# Designing a minibinder against YjbR

The target is the YjbR protein from Algoriphagus.

Target sequence: MATLELFRSICMILPRVEEVKHFEIISFRVKKRVFATIDPKQDKASLKFSLEDQTTFGLIDKSMIYPVPNKWGKEGWTTVELKKVNIDLLKELLSTAYQTVITSEQG

Starting binder: MSDDELKALLDAFRAVREVRREKRETGKRVVVTPRIEDVDLSPKEAAEVVRIAAEAAKGMKLEVLGFGGGTLTLRFTWEPPQ

Modelled complex:
Amino acid sequence: MATLELFRSICMILPRVEEVKHFEIISFRVKKRVFATIDPKQDKASLKFSLEDQTTFGLIDKSMIYPVPNKWGKEGWTTVELKKVNIDLLKELLSTAYQTVITSEQG
Amino acid sequence: MSDDELKALLDAFRAVREVRREKRETGKRVVVTPRIEDVDLSPKEAAEVVRIAAEAAKGMKLEVLGFGGGTLTLRFTWEPPQ
């Protein structure tokens, strides 16, 4: 709960962010596009990055920040191990995922 | 890695993203010069930050302009092909 509350507070400061819950997964979206999800029971989040940013953030610690292990990972979806991440890093990750989504063209 | 190493690295990553954004938007020469302040880095820690930043900066030039006094100053340059 403390991890979820921190995660939520960081996301909700960002402009026009909506929270959506589906089962145990909480998603945060902007412009109707999800940029981050959190599974509070597993202490994991999934964040949407460009492939370049996915690689760059992985350089910090590949055990903490790594692609989702399916085709979504190849599209930029990235797992973040919340037990290992400090707050300043988490803020940077969430801000970057948000920017990735708001600068994307409509599909 | 220390908190100050992480702070410096994140500042460097922001600069790299800025270079890539401007390259994408303009296609012209891009120079970004982050001045990373309020970090207490040993020379070994600064070298590690620079090493990782260089790896992140694939396709652009990275220069160390200054290190000391709680500051690390870098310069990232992208040059269009001739």
């Amino acid at each position: 709960m403390a991890t979820l509350e921190l995660f939520r507070s960081i996301c909700m400061i960002l402009p026009r962010v909506e929270e959506v819950k589906h089962f145990e997964i909480i998603s945060f979206r902007v412009k109707k596009r999800v940029f981050a999800t959190i599974d509070p029971k597993q202490d994991k989040a999934s964040l949407k990055f460009s492939l370049e940013d996915q690689t760059t953030f992985g350089l910090i610690d590949k055990s903490m920040i790594y692609p989702v292990p399916n085709k979504w990972g190849k599209e930029g979806w990235t797992t973040v191990e919340l037990k290992k991440v400090n707050i300043d890093l988490l803020k940077e990750l969430l801000s970057t995922a948000y920017q990735t989504v708001i600068t994307s063209e409509q599909g | 890695m220390s908190d100050d190493e992480l702070k410096a690295l994140l500042d460097a990553f922001r600069a790299v993203r800025e270079v890539r954004r401007e390259k994408r938007e303009t296609g012209k020469r891009v120079v970004v010069t982050p001045r990373i302040e309020d970090v207490d880095l040993s020379p070994k820690e600064a070298a590690e930050v620079v090493r990782i930043a260089a790896e992140a900066a694939k396709g652009m030039k990275l220069e160390v302009l200054g290190f000391g006094g709680g500051t690390l100053t870098l310069r990232f340059t992208w040059e269009p092909p001739q």

All structures here are predictions, and every binding outcome was computed from them rather than measured.

## The nonpolar face of helix 1

Trial 1 made L6->H, L10->M and F13->H in the binder's first helix. L6 had rested on target I60 and L89, L10 on target L89 and E92, and F13 on target T56, F57 and I60. The variant ranked far lower than its parent, the starting design. No reliable pose emerged, perhaps because polar histidines suit this greasy patch poorly.

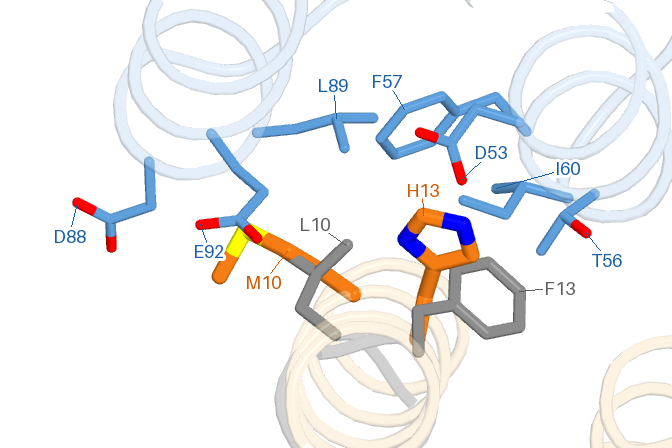
L10->M and F13->H near target F57, I60 and L89, with old side chains gray, new ones orange and target residues blue. Dashes in these pictures mark polar contacts in a single prediction; the discussion ignores those that don't recur across predictions.

Trial 2 changed the same leucines, with L6->Y and L10->N, and added R24->K, where the arginine had no steady contact. Computed binding went down sharply. The binder could not be placed with confidence; a bulky tyrosine and a polar asparagine may both fit badly beside target L89.

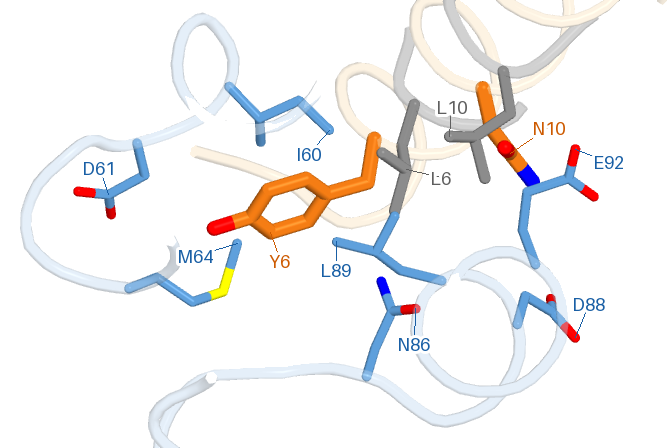
L6->Y and L10->N near target I60, L89 and E92.

In trial 3, L6->V, L10->E and F13->A replaced the residues covering target F57, I60 and L89. The set was predicted to be strongly deleterious. The pose became uncertain, plausibly because nonpolar surface was removed and a carboxylate arrived near target D88 and E92.

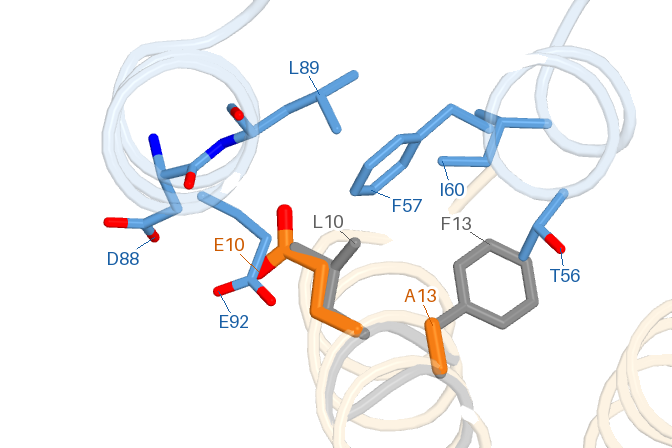
L10->E and F13->A, overlaid on the parent's pose, near target F57, L89 and E92.

Trial 4 combined L10->N and F13->D with R14->H. Just beyond the nonpolar pair, R14 had formed a salt bridge with target E92. These substitutions were expected to hurt badly, and no dependable pose was found. Aspartate is costly to bury, and histidine, being short and mostly uncharged, is a poor stand-in for arginine.

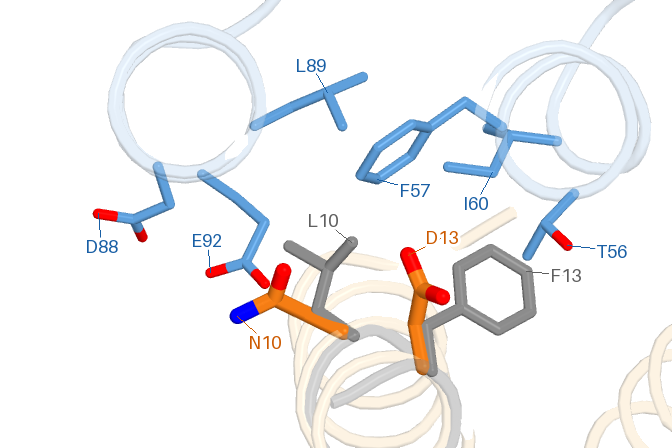
L10->N and F13->D, overlaid on the parent's pose, near target F57, I60 and L89.

Trial 5 tested F13->Y, R14->E and E55->N, changing the ring against target F57, the partner of target E92 and a helix 2 residue lying on target L59. The variant ranked far lower, with its placement unresolved. Charge reversal beside target E92 is a likely contributor, though the other changes may share the blame.

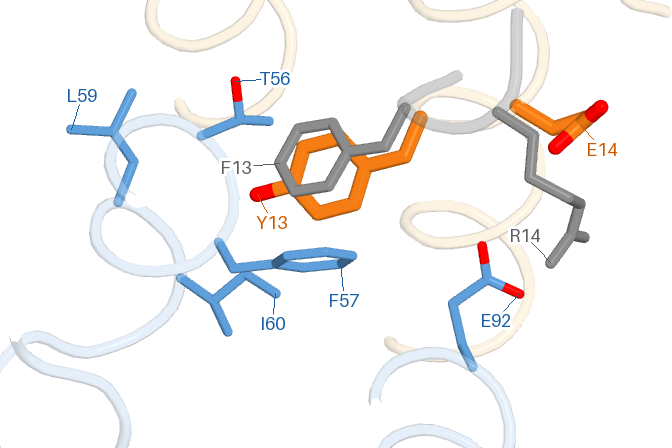
F13->Y and R14->E near target F57, I60 and E92.

## The periphery and the charged contacts

Trial 6 introduced K23->R in helix 1, G68->K in strand 3 and T73->I in strand 4. None of the old residues touched the target steadily. The set was predicted to be beneficial, and this variant became the parent. The new residues made no steady contacts either, so contacts do not explain the gain. Isoleucine favors strands and might support the fold.

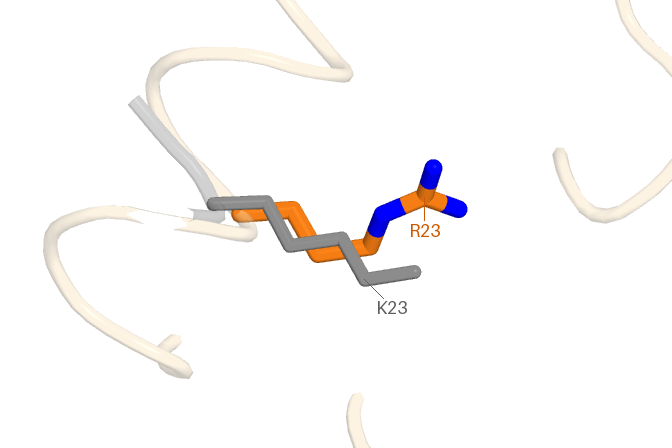
K23->R, with no target residue close enough to be drawn.

Trial 7 made R14->K, R17->H and E55->R. Both arginines had formed salt bridges with target E92, R17 also leaned on target D53, and E55 lay against target L59. Computed binding fell steeply, and no trustworthy pose remained. Lysine keeps the charge but lacks arginine's broad hydrogen-bonding head, so both links to target E92 may have suffered.

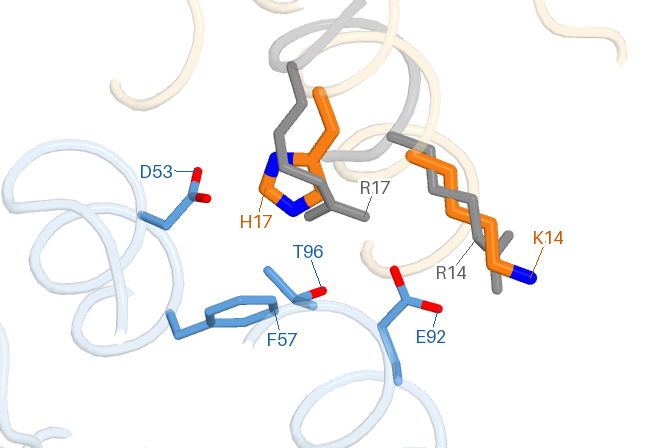
R17->H and R14->K near target D53, E92 and T96.

Trial 8 applied L6->N, R17->K and E55->I. The old residues had met target I60 and L89, target D53 and E92, and target L59, respectively. The combination was predicted to destabilize the complex greatly.

N6 only grazed target I60, N86 and L89. K17 paired with target D53 but not E92, while I55 kept the contact with target L59. Elsewhere, F13 left target F57 and R14 stopped packing on target E92. Binder D3 gained a hydrogen bond to target N86 and L10 reached target F57, but these apparently could not offset the loosened packing.

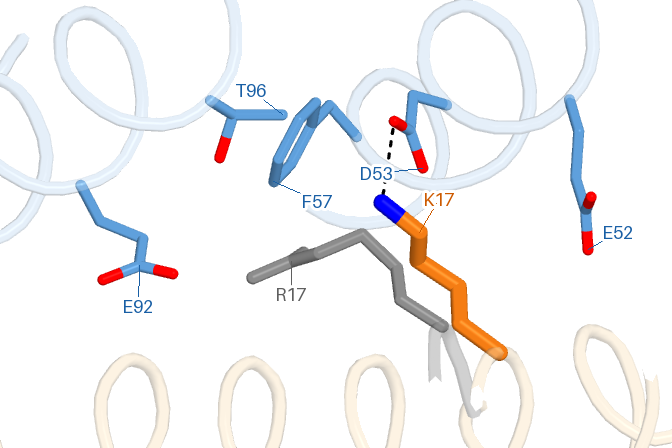
R17->K near target D53, E92 and T96.

Trial 9 brought together F13->Y, R17->T and I52->V. F13 had covered target T56, F57 and I60, R17 had spanned target D53 and E92, and I52 in helix 2 had touched target L59. The variant ranked far below the parent and had no convincing pose. Threonine cannot form a salt bridge, valine has less reach, and tyrosine adds a hydroxyl near nonpolar surface; any of these could matter.

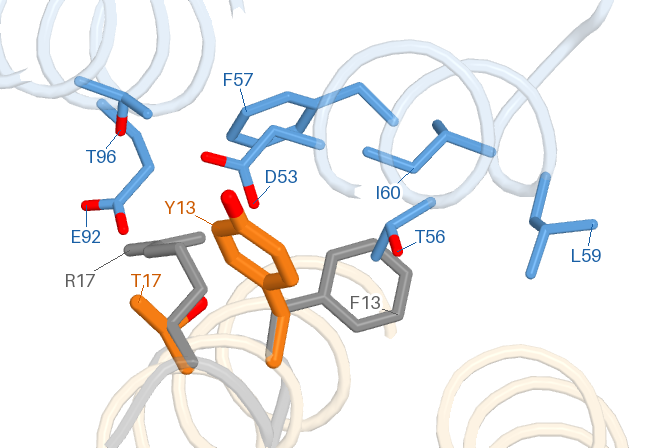
F13->Y and R17->T, overlaid on the parent's pose, near target D53, F57 and E92.

Trial 10 made D11->K in helix 1, D40->N in a loop and R51->K in helix 2, all positions without steady target contacts. Computed binding went up, and all three were carried forward. The new side chains also formed no lasting contacts. A more positive binder might complement the site's acidic residues, but that is only an inference.

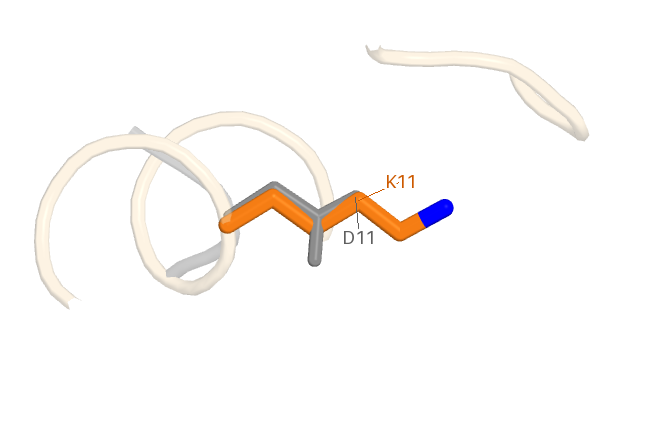
D11->K, with no target residue near enough to be drawn.

## Along helix 1 and across to helix 2

Trial 11 combined E5->Q, L10->A and T71->V. Only L10 had been in steady contact, with target L89 and E92. The variant ranked higher and became the parent.

A10 still touched target L89 but no longer E92, while Q5 and V71 made no steady contacts. The binder's N-terminal end engaged further: M1 met target I60, D3 formed a backbone hydrogen bond with target N86, and K7 lay against target D88. E55 lost its packing on target L59. A small, helix-favoring alanine may have let the helix settle differently, although its effect was not isolated.

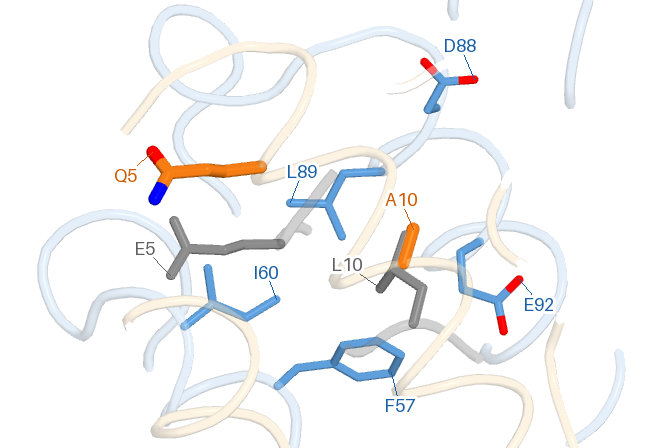
L10->A and E5->Q, shown with target I60, L89 and E92.

Trial 12 tested L9->V, R14->K and R20->F. In the parent, L9 rested on target I60, R14 paired with target E92, and R20 made a salt bridge to target E52 and a hydrogen bond to target T56. The set was expected to hurt severely. The pose was uncertain, possibly in part because phenylalanine can supply neither of R20's polar interactions.

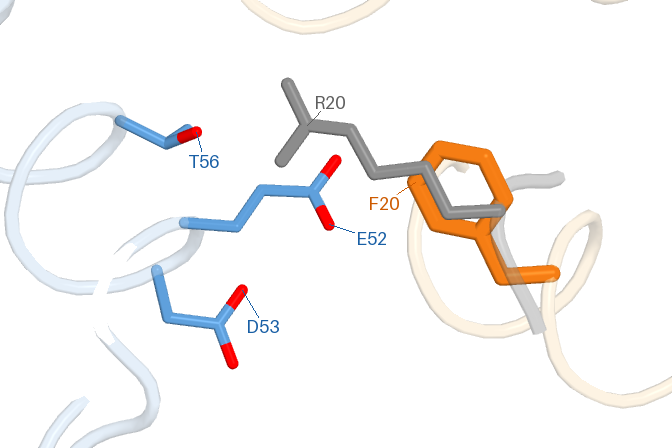
R20->F near target E52, D53 and T56.

Trial 13 made R14->H, E55->I and A56->F. R14 had paired with target E92; E55 only brushed target L59, and A56 brushed target T56 and L59. The changes were predicted to be strongly deleterious.

I55 packed against target T56 and L59, and F56 against target D53, T56, F57 and T96. H14 touched target E92 without a salt bridge. Helix 1 also rearranged: A10 moved from target L89 to D88, F13 traded target T56 for L89, and D3 changed how it bonded to target N86. The added packing probably did not repay the lost ion pair and the shifted helix.

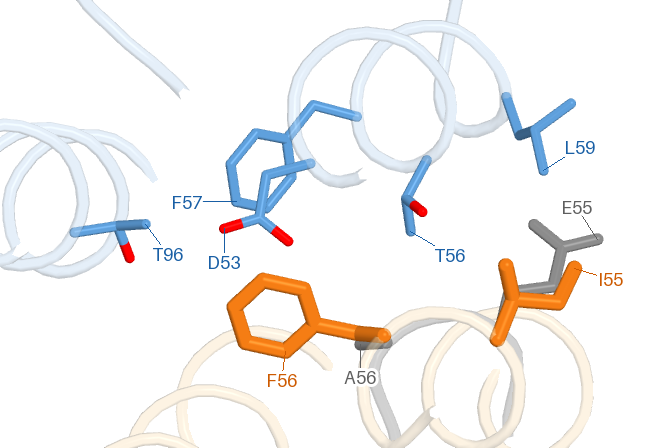
A56->F and E55->I, with the parent overlaid on the new pose, near target T56, F57 and L59.

Trial 14 introduced L6->D, F13->Y and R14->K. L6 now lay against target N86, while F13 still covered target T56, F57 and I60 and R14 bridged to target E92. Computed binding dropped sharply, leaving no reliable pose. The aspartate may be unwelcome near target I60 and L89, and the two conservative changes cannot be assumed harmless.

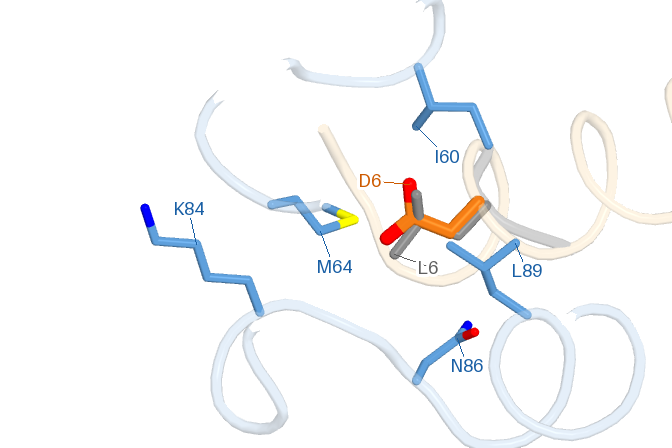
L6->D, overlaid on the parent's pose, near target I60, N86 and L89.

Trial 15 made D3->V, K7->R and L9->R, whose old residues had contacted target N86, D88 and I60, respectively. The variant ranked far lower and could not be positioned confidently. Putting a charge against target I60 is one plausible cause; losing an aspartate near the helix's N-terminus, where negative charge is favorable, is another.

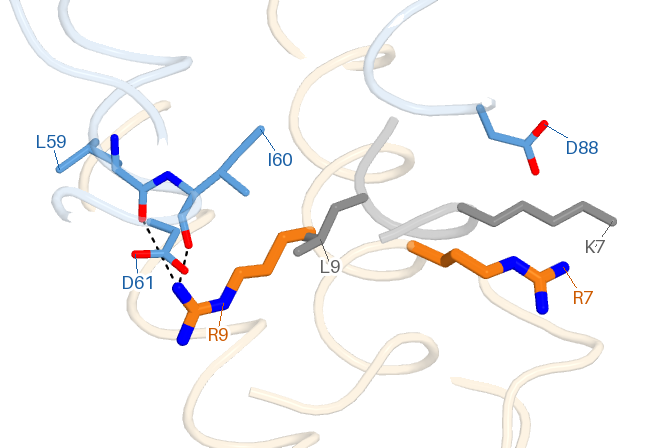
L9->R and K7->R near target I60, D61 and D88.

Trial 16 combined R14->Q, R17->A and A56->I. R14 had paired with target E92, and R17 with target D53 and E92 while hydrogen-bonding to target T96. A56 only skimmed target T56 and L59. The set was predicted to destabilize the complex greatly. No credible pose was obtained, probably because neither glutamine nor alanine can sustain those salt bridges.

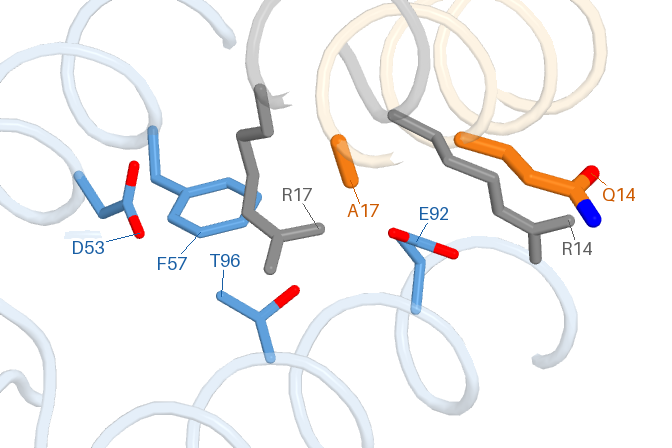
R17->A and R14->Q near target D53, E92 and T96.

## The whole interface

The best design came from trial 11 and carried E5->Q, L10->A, D11->K, K23->R, D40->N, R51->K, G68->K, T71->V and T73->I. It ranked far higher than the start, with a confidently predicted interface.

Final binder: MSDDQLKALAKAFRAVREVRRERRETGKRVVVTPRIEDVNLSPKEAAEVVKIAAEAAKGMKLEVLGFKGGVLILRFTWEPPQ

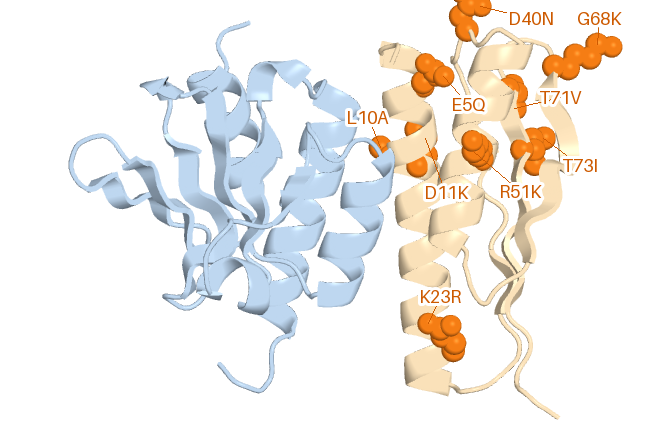
The final complex, with the target pale blue, the binder pale orange and side chains that differ from the start as orange spheres.

The predictions favor a binder whose first helix carries the interface. Its nonpolar face has F13 on target T56, F57 and I60, L9 on target I60, L6 by target N86 and a small A10 on target L89. Arginines serve the acidic residues: R14 pairs with target E92, R17 with target D53 and E92, and R20 with target E52. At the margins, binder M1, D3 and K7 meet target I60, N86 and D88, and I52 covers target L59.

Substitutions were always grouped, so individual preferences remain inferences. The predictions argue against polar or charged residues on the nonpolar face, against replacing the interface arginines even with lysine, and against adding bulk at binder position 56. They favor keeping those anchors while refining the surrounding surface, including by removing acidic side chains that make no contact.